# Side-chain requirements of a minibinder against a DUF4286 protein

The starting design was a 72-residue minibinder that sat against a DUF4286 domain-containing protein from Cytophagales, mainly through its second helix and C-terminal tail.

Starting design: RHEKAMKLFLMGYEKYKDNPVIGKALKLMLEMGAVSESMLQSLLEKEEYEGLSDEEAADKLMEDFIKEYMLN

Target: MILYNVTVAIEKTVEEDWKVWMRDIHIPEVMATGAFVEHKFFRVMKEEEESSSYSIQYFAENHSKLQTYLGQHAPGLQQKAGDAFPGKFAAFRTLLQEVE

The two are predicted to dock like this:
Amino acid sequence: MILYNVTVAIEKTVEEDWKVWMRDIHIPEVMATGAFVEHKFFRVMKEEEESSSYSIQYFAENHSKLQTYLGQHAPGLQQKAGDAFPGKFAAFRTLLQEVE
Amino acid sequence: RHEKAMKLFLMGYEKYKDNPVIGKALKLMLEMGAVSESMLQSLLEKEEYEGLSDEEAADKLMEDFIKEYMLN
């Protein structure tokens, strides 16, 4: 199992709208690509005045599924996020391999 | 390899560290070890870096890094 982890810092002024959009639109669109078998959506438990941080975790069965997502789907989906909340968030990605 | 890639990155970070989303995300990336030498070297290979001072290169590297890896 490979974890595709997306960490997002989001301005508090749009955080509630962004959470609804993530839940109702963006995460469903990512899952609909067929690249991932599961997802989790967590808030980082650290208080900040101007922003909150979140972890969105997508689980791919193998590296080939993840590479297909990154090549075929990720650019378009990332553009949609940038268009929906311009200048209100920053994100980064880490790849984790399940330890057996 | 550009041996001072991480030094240039950290110089550029100082300009953004107080930004509530970019600065926070950069800090988290650094703490998690999510900024790799290869990410920085791939950006620094661009022709536009030739002839830049360290300060100019640090500013450009940070702008390019943010666009490539952080603005989705």
């Amino acid at each position: 199992m490979i974890l595709y982890n997306v960490t997002v810092a989001i301005e508090k002024t749009v955080e509630e709208d962004w959470k609804v959009w993530m839940r109702d639109i963006h995460i469903p669109e990512v899952m609909a690509t067929g690249a991932f078998v599961e997802h989790k959506f967590f808030r980082v438990m650290k208080e900040e005045e101007e922003s909150s941080s979140y972890s969105i975790q997508y689980f791919a069965e193998n590296h080939s599924k993840l590479q297909t997502y990154l090549g075929q789907h990720a650019p378009g989906l990332q553009q949609k996020a940038g268009d929906a909340f311009p200048g209100k968030f920053a994100a980064f990605r880490t790849l984790l391999q399940e330890v057996e | 390899r550009h041996e001072k890639a991480m030094k240039l990155f950290l110089m550029g970070y100082e300009k953004y560290k107080d930004n509530p989303v970019i600065g926070k995300a950069l800090k988290l990336m650094l703490e998690m070890g999510a900024v790799s030498e290869s990410m920085l070297q791939s950006l620094l290979e661009k022709e536009e870096y030739e002839g830049l001072s360290d300060e100019e290169a640090a500013d450009k590297l940070m702008e390019d890094f943010i666009k490539e890896y952080m603005l989705n």

On helix 2, binder V21 lay against target A9, I10, E11, K88 and F89, and binder A25 against target A90. Binder L28, M29, M32 and the loop residue A34 gathered around target F92. In the tail, M70 formed a backbone hydrogen bond with target A91, while N72 touched target Q78 and hydrogen-bonded to R93. Every structure and binding effect described here came from computation, not experiment.

## 1. M32F and A34M

The M32F/A34M variant looked like a worse binder than the starting design in the prediction. Both original residues, in helix 2 and the following loop, had touched target F92, and the variant could not be placed reliably. Crowding was plausible, but neither mutation could be blamed alone.

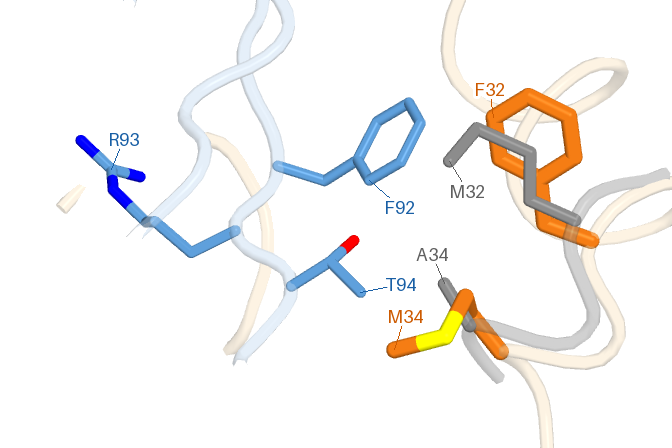
M32F and A34M near target F92, R93 and T94, with old side chains gray, new ones orange and target residues blue. Here and below, any dashes link polar atoms that lie close in one sampled model; the text counts only contacts that most of the models share.

## 2. M70L and N72L

For the M70L/N72L variant, the computed result was a gain in binding over the starting design. Tail position 70 lost its backbone bond to target A91, but L72 reached target M22, H26, A81, F89 and A91. Burying leucine in this largely nonpolar patch may have helped, although this round did not separate the mutations. Both were carried forward.

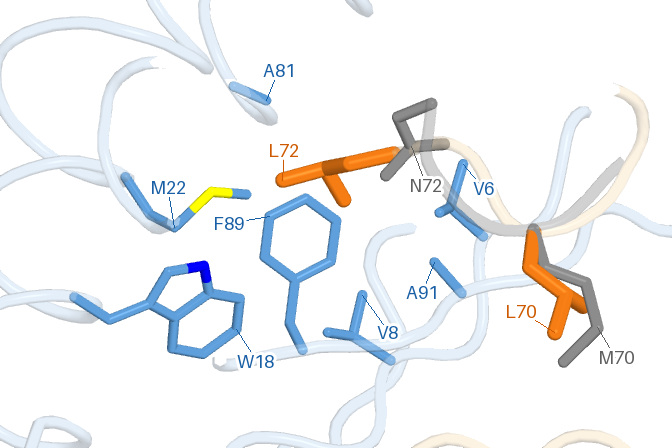
M70L and N72L near target M22, A81, F89 and A91, with the old binder laid onto the new pose.

## 3. Y16W

Y16W was predicted to leave the binder binding less tightly than the best design so far. Neither residue at this helix 1 position contacted the target steadily. The backbone bond to target A91 passed from binder L71 to L70, suggesting an indirect effect that local contacts did not explain.

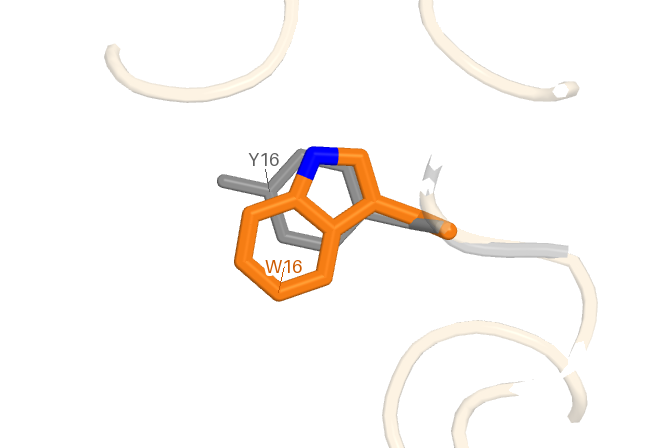
Y16W, with no target residue close enough to draw.

## 4. L72R

Applied to the best design so far, L72R disfavored modelled binding. Arginine left the patch that leucine had occupied, instead touching target Q78 and making a backbone hydrogen bond to R93. A charged side chain was presumably ill suited to the nonpolar site.

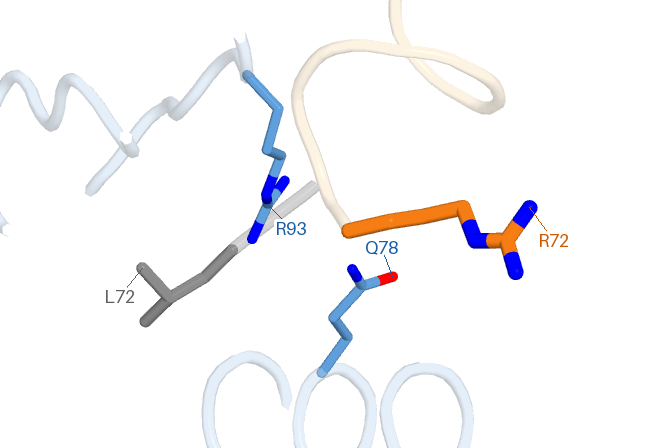
L72R near target Q78 and R93, with the old binder laid onto the new pose.

## 5. L70F

With L70F included, the binder was expected to underperform the best design so far by a wide margin. L70 had only grazed the target strand from A90 to R93, yet phenylalanine left no dependable binding pose. The tail may have lacked room for a rigid ring here.

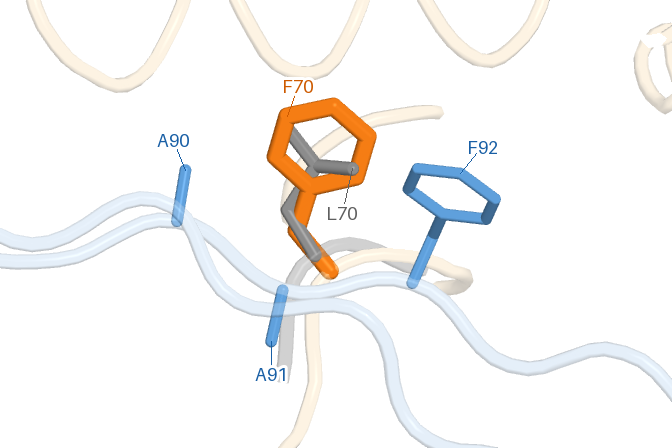
L70F near target A90, A91 and F92.

## 6. M29W

Carrying M29W, the binder was greatly impaired in predicted binding relative to the best design so far. Tryptophan still met target F92, but binder P20, V21 and K24 lost contacts with target S51, A90 and A9, respectively. New contacts with target G87 and E11 suggested that the larger side chain had displaced helix 2.

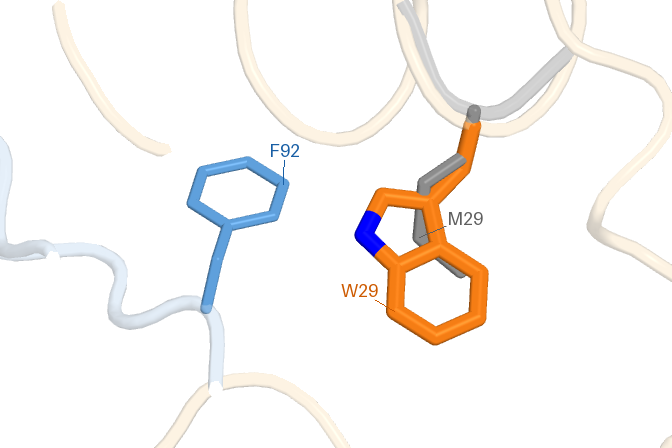
M29W near target F92, with the old binder laid onto the new pose.

## 7. E3S

In the model, the E3S variant looked like a better binder than the best design so far. Neither residue at this N-terminal loop position touched the target steadily, so the cause was unclear. Elsewhere, binder L71 gained packing against target A91 and R93, and binder L72 against A90, while binder K24 and Y69 lost hydrogen bonds. E3S was kept.

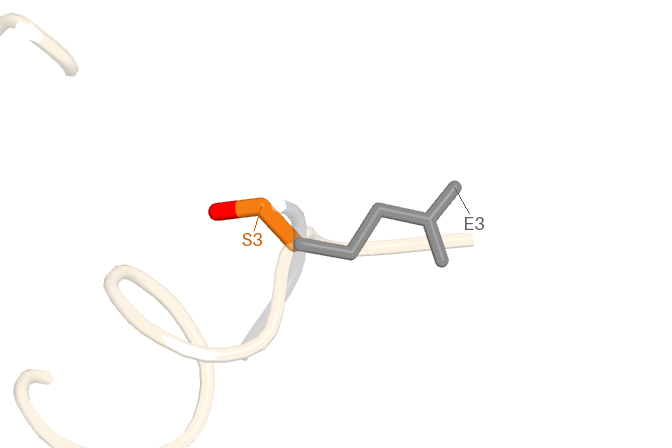
E3S, with the old binder laid onto the new pose and no target residue near enough to draw.

## 8. L71Q

For L71Q, the computed result was a large loss of binding relative to the best design so far. Leucine had rested against target Q78, A91 and R93 while pairing its backbone with A91. Glutamine retained Q78 and made a backbone hydrogen bond to R93, but lost A91. A nonpolar side chain probably helped hold the tail along this strand.

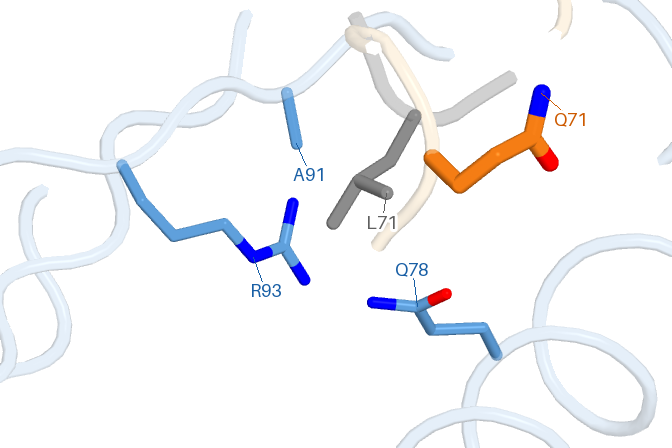
L71Q near target Q78, A91 and R93.

## 9. L71I

L71I was predicted to leave the binder binding about as tightly as the best design so far. Isoleucine, equally large and also nonpolar, preserved the packing and the backbone bond to target A91, so branching seemed to matter little. Leucine stayed.

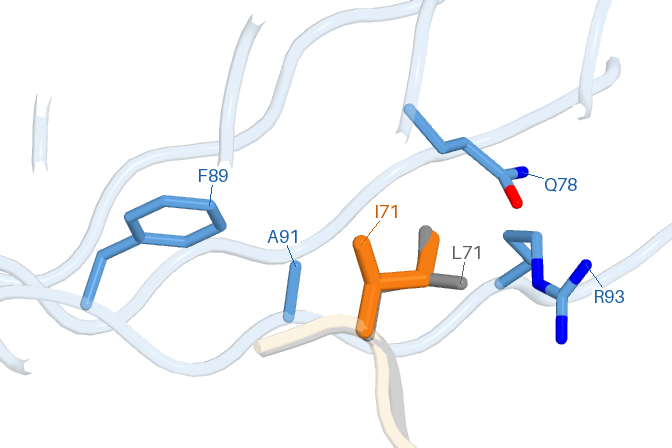
L71I near target Q78, F89, A91 and R93.

## 10. K24T

Applied to the best design so far, K24T favored modelled binding. On helix 2, lysine had formed a salt bridge with target E48 but lay near the like-charged target K46. Threonine kept the contact with target A9 and hydrogen-bonded to S51, while binder K27 took over the salt bridge. The mutation may thus have eased repulsion without sacrificing charge pairing, and it was carried forward.

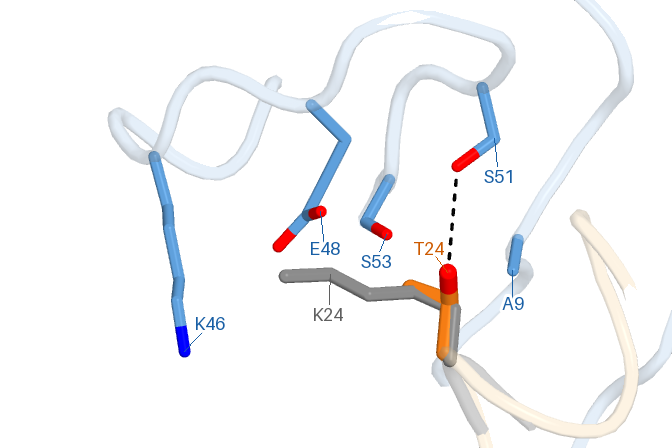
K24T near target A9, K46, E48, S51 and S53.

## 11. T24A

With T24A included, the binder was expected to track the best design so far closely. Alanine only brushed target A9 and S51 and lost the hydrogen bond. This suggested that removing lysine had mattered more than adding a hydroxyl. Threonine was retained.

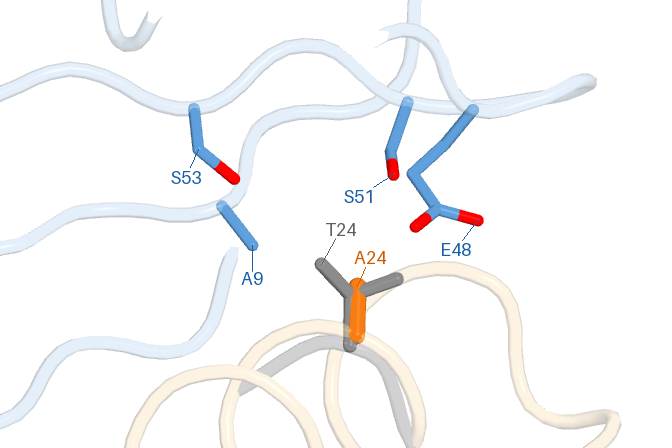
T24A near target A9, E48, S51 and S53.

## 12. K27M and E68Q

Carrying K27M and E68Q, the binder was essentially unchanged in predicted binding from the best design so far. Methionine lay against target K46, removing both the repulsion from K46 and the salt bridge to E48, effects that may have cancelled. On helix 4, E68Q lost a marginal contact with target R93. Neither mutation was tested alone or kept.

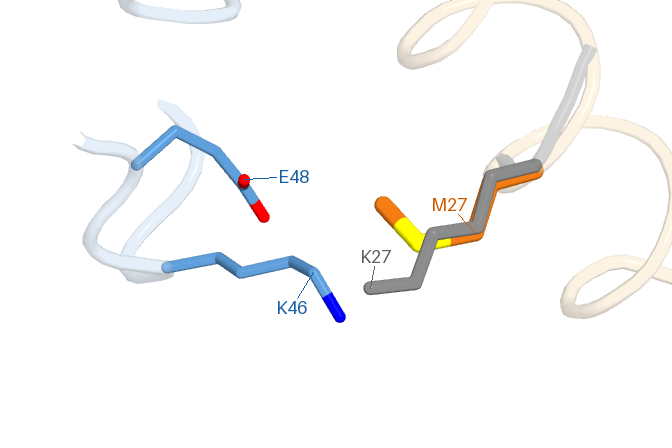
K27M near target K46 and E48.

## 13. L71F

In the model, the L71F variant looked like neither a better nor a worse binder than the best design so far. Phenylalanine preserved the packing against target Q78, A91 and R93 and the backbone bond. Nonpolar character apparently mattered more than shape here, and leucine remained.

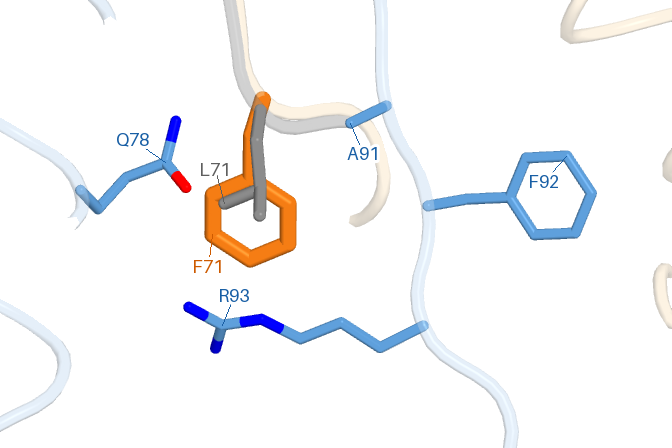
L71F near target Q78, A91, F92 and R93.

## 14. A25W

For A25W, the computed result was a steep loss of binding relative to the best design so far. Alanine had sat directly against target A90, and with tryptophan no reliable complex emerged. Helix 2 probably approached the strand too closely to admit an indole ring.

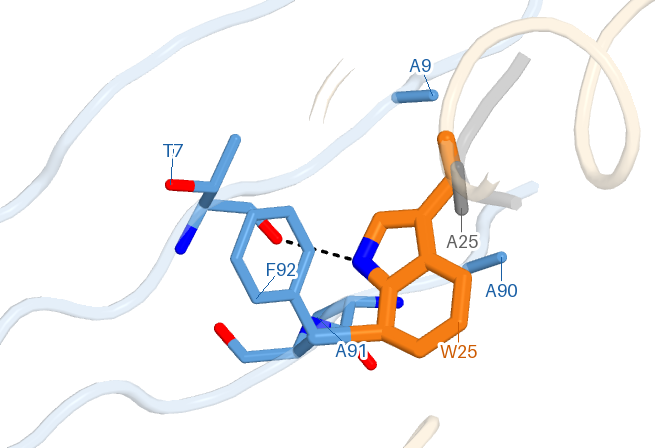
A25W near target T7, A9, A90, A91 and F92.

## 15. L72N

L72N was predicted to leave the binder binding less tightly than the best design so far. Leucine by then rested on target A90, whereas the restored asparagine turned to Q78. Binder L71 lost its backbone bond to target A91, and binder A25 lost contact with A90. This reversal supported a contribution from N72L in round 2.

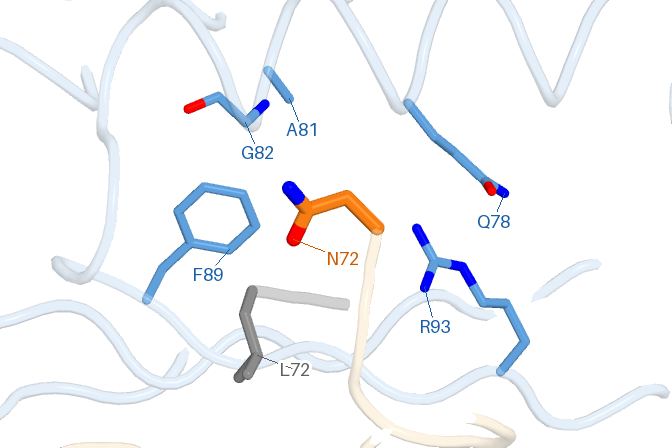
L72N near target Q78, A81, F89 and R93, with the old binder laid onto the new pose.

## 16. L70Y

Applied to the best design so far, L70Y strongly disfavored modelled binding. Tyrosine packed against target A91 and F92, which leucine had only skimmed, but binder L71 lost both its packing and its backbone bond with A91. The ring seemed to gain contact at its neighbor's expense.

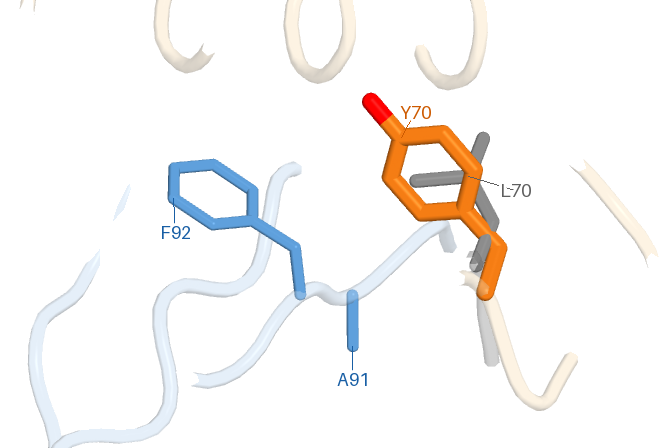
L70Y near target A91 and F92.

## What the target wants from a binder

The best design overall emerged in round 10 and combined E3S, K24T, M70L and N72L. It was predicted to bind far better than the starting design, with a confidently modelled interface.

Final design: RHSKAMKLFLMGYEKYKDNPVIGTALKLMLEMGAVSESMLQSLLEKEEYEGLSDEEAADKLMEDFIKEYLLL

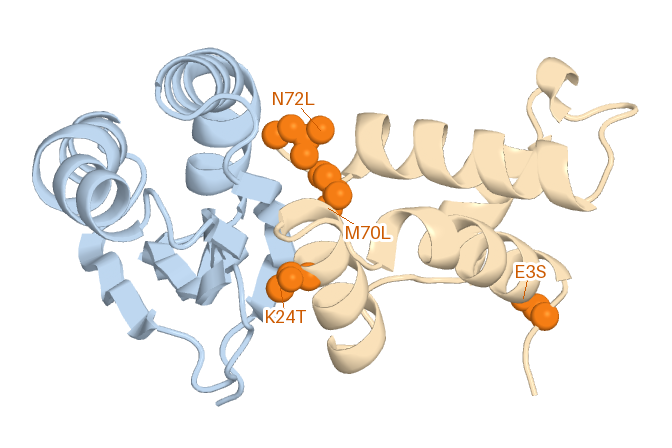
The final complex, with the target pale blue, the binder pale orange and side chains that differ from the start as orange spheres.

The predictions favor a closely fitting, largely nonpolar helix 2, with binder V21 and A25 against target A90 and binder L28, M29 and M32 around target F92, although V21 and L28 were never varied. At the polar edge, they favor a small neutral residue, threonine or alanine, at binder position 24. Binder K27 and E31 paired with target E48 and K46, respectively, but neither salt bridge was shown to be necessary.

In the binder's tail, the predictions favor leucine at 70 and 72, and leucine, isoleucine or phenylalanine at 71, with its backbone bonded to target A91. Serine at binder position 3 is favored for unclear reasons. They argue against aromatic rings at 70, polar residues at 71 or 72, tryptophan at 16, 25 or 29, and the combination of M32F with A34M.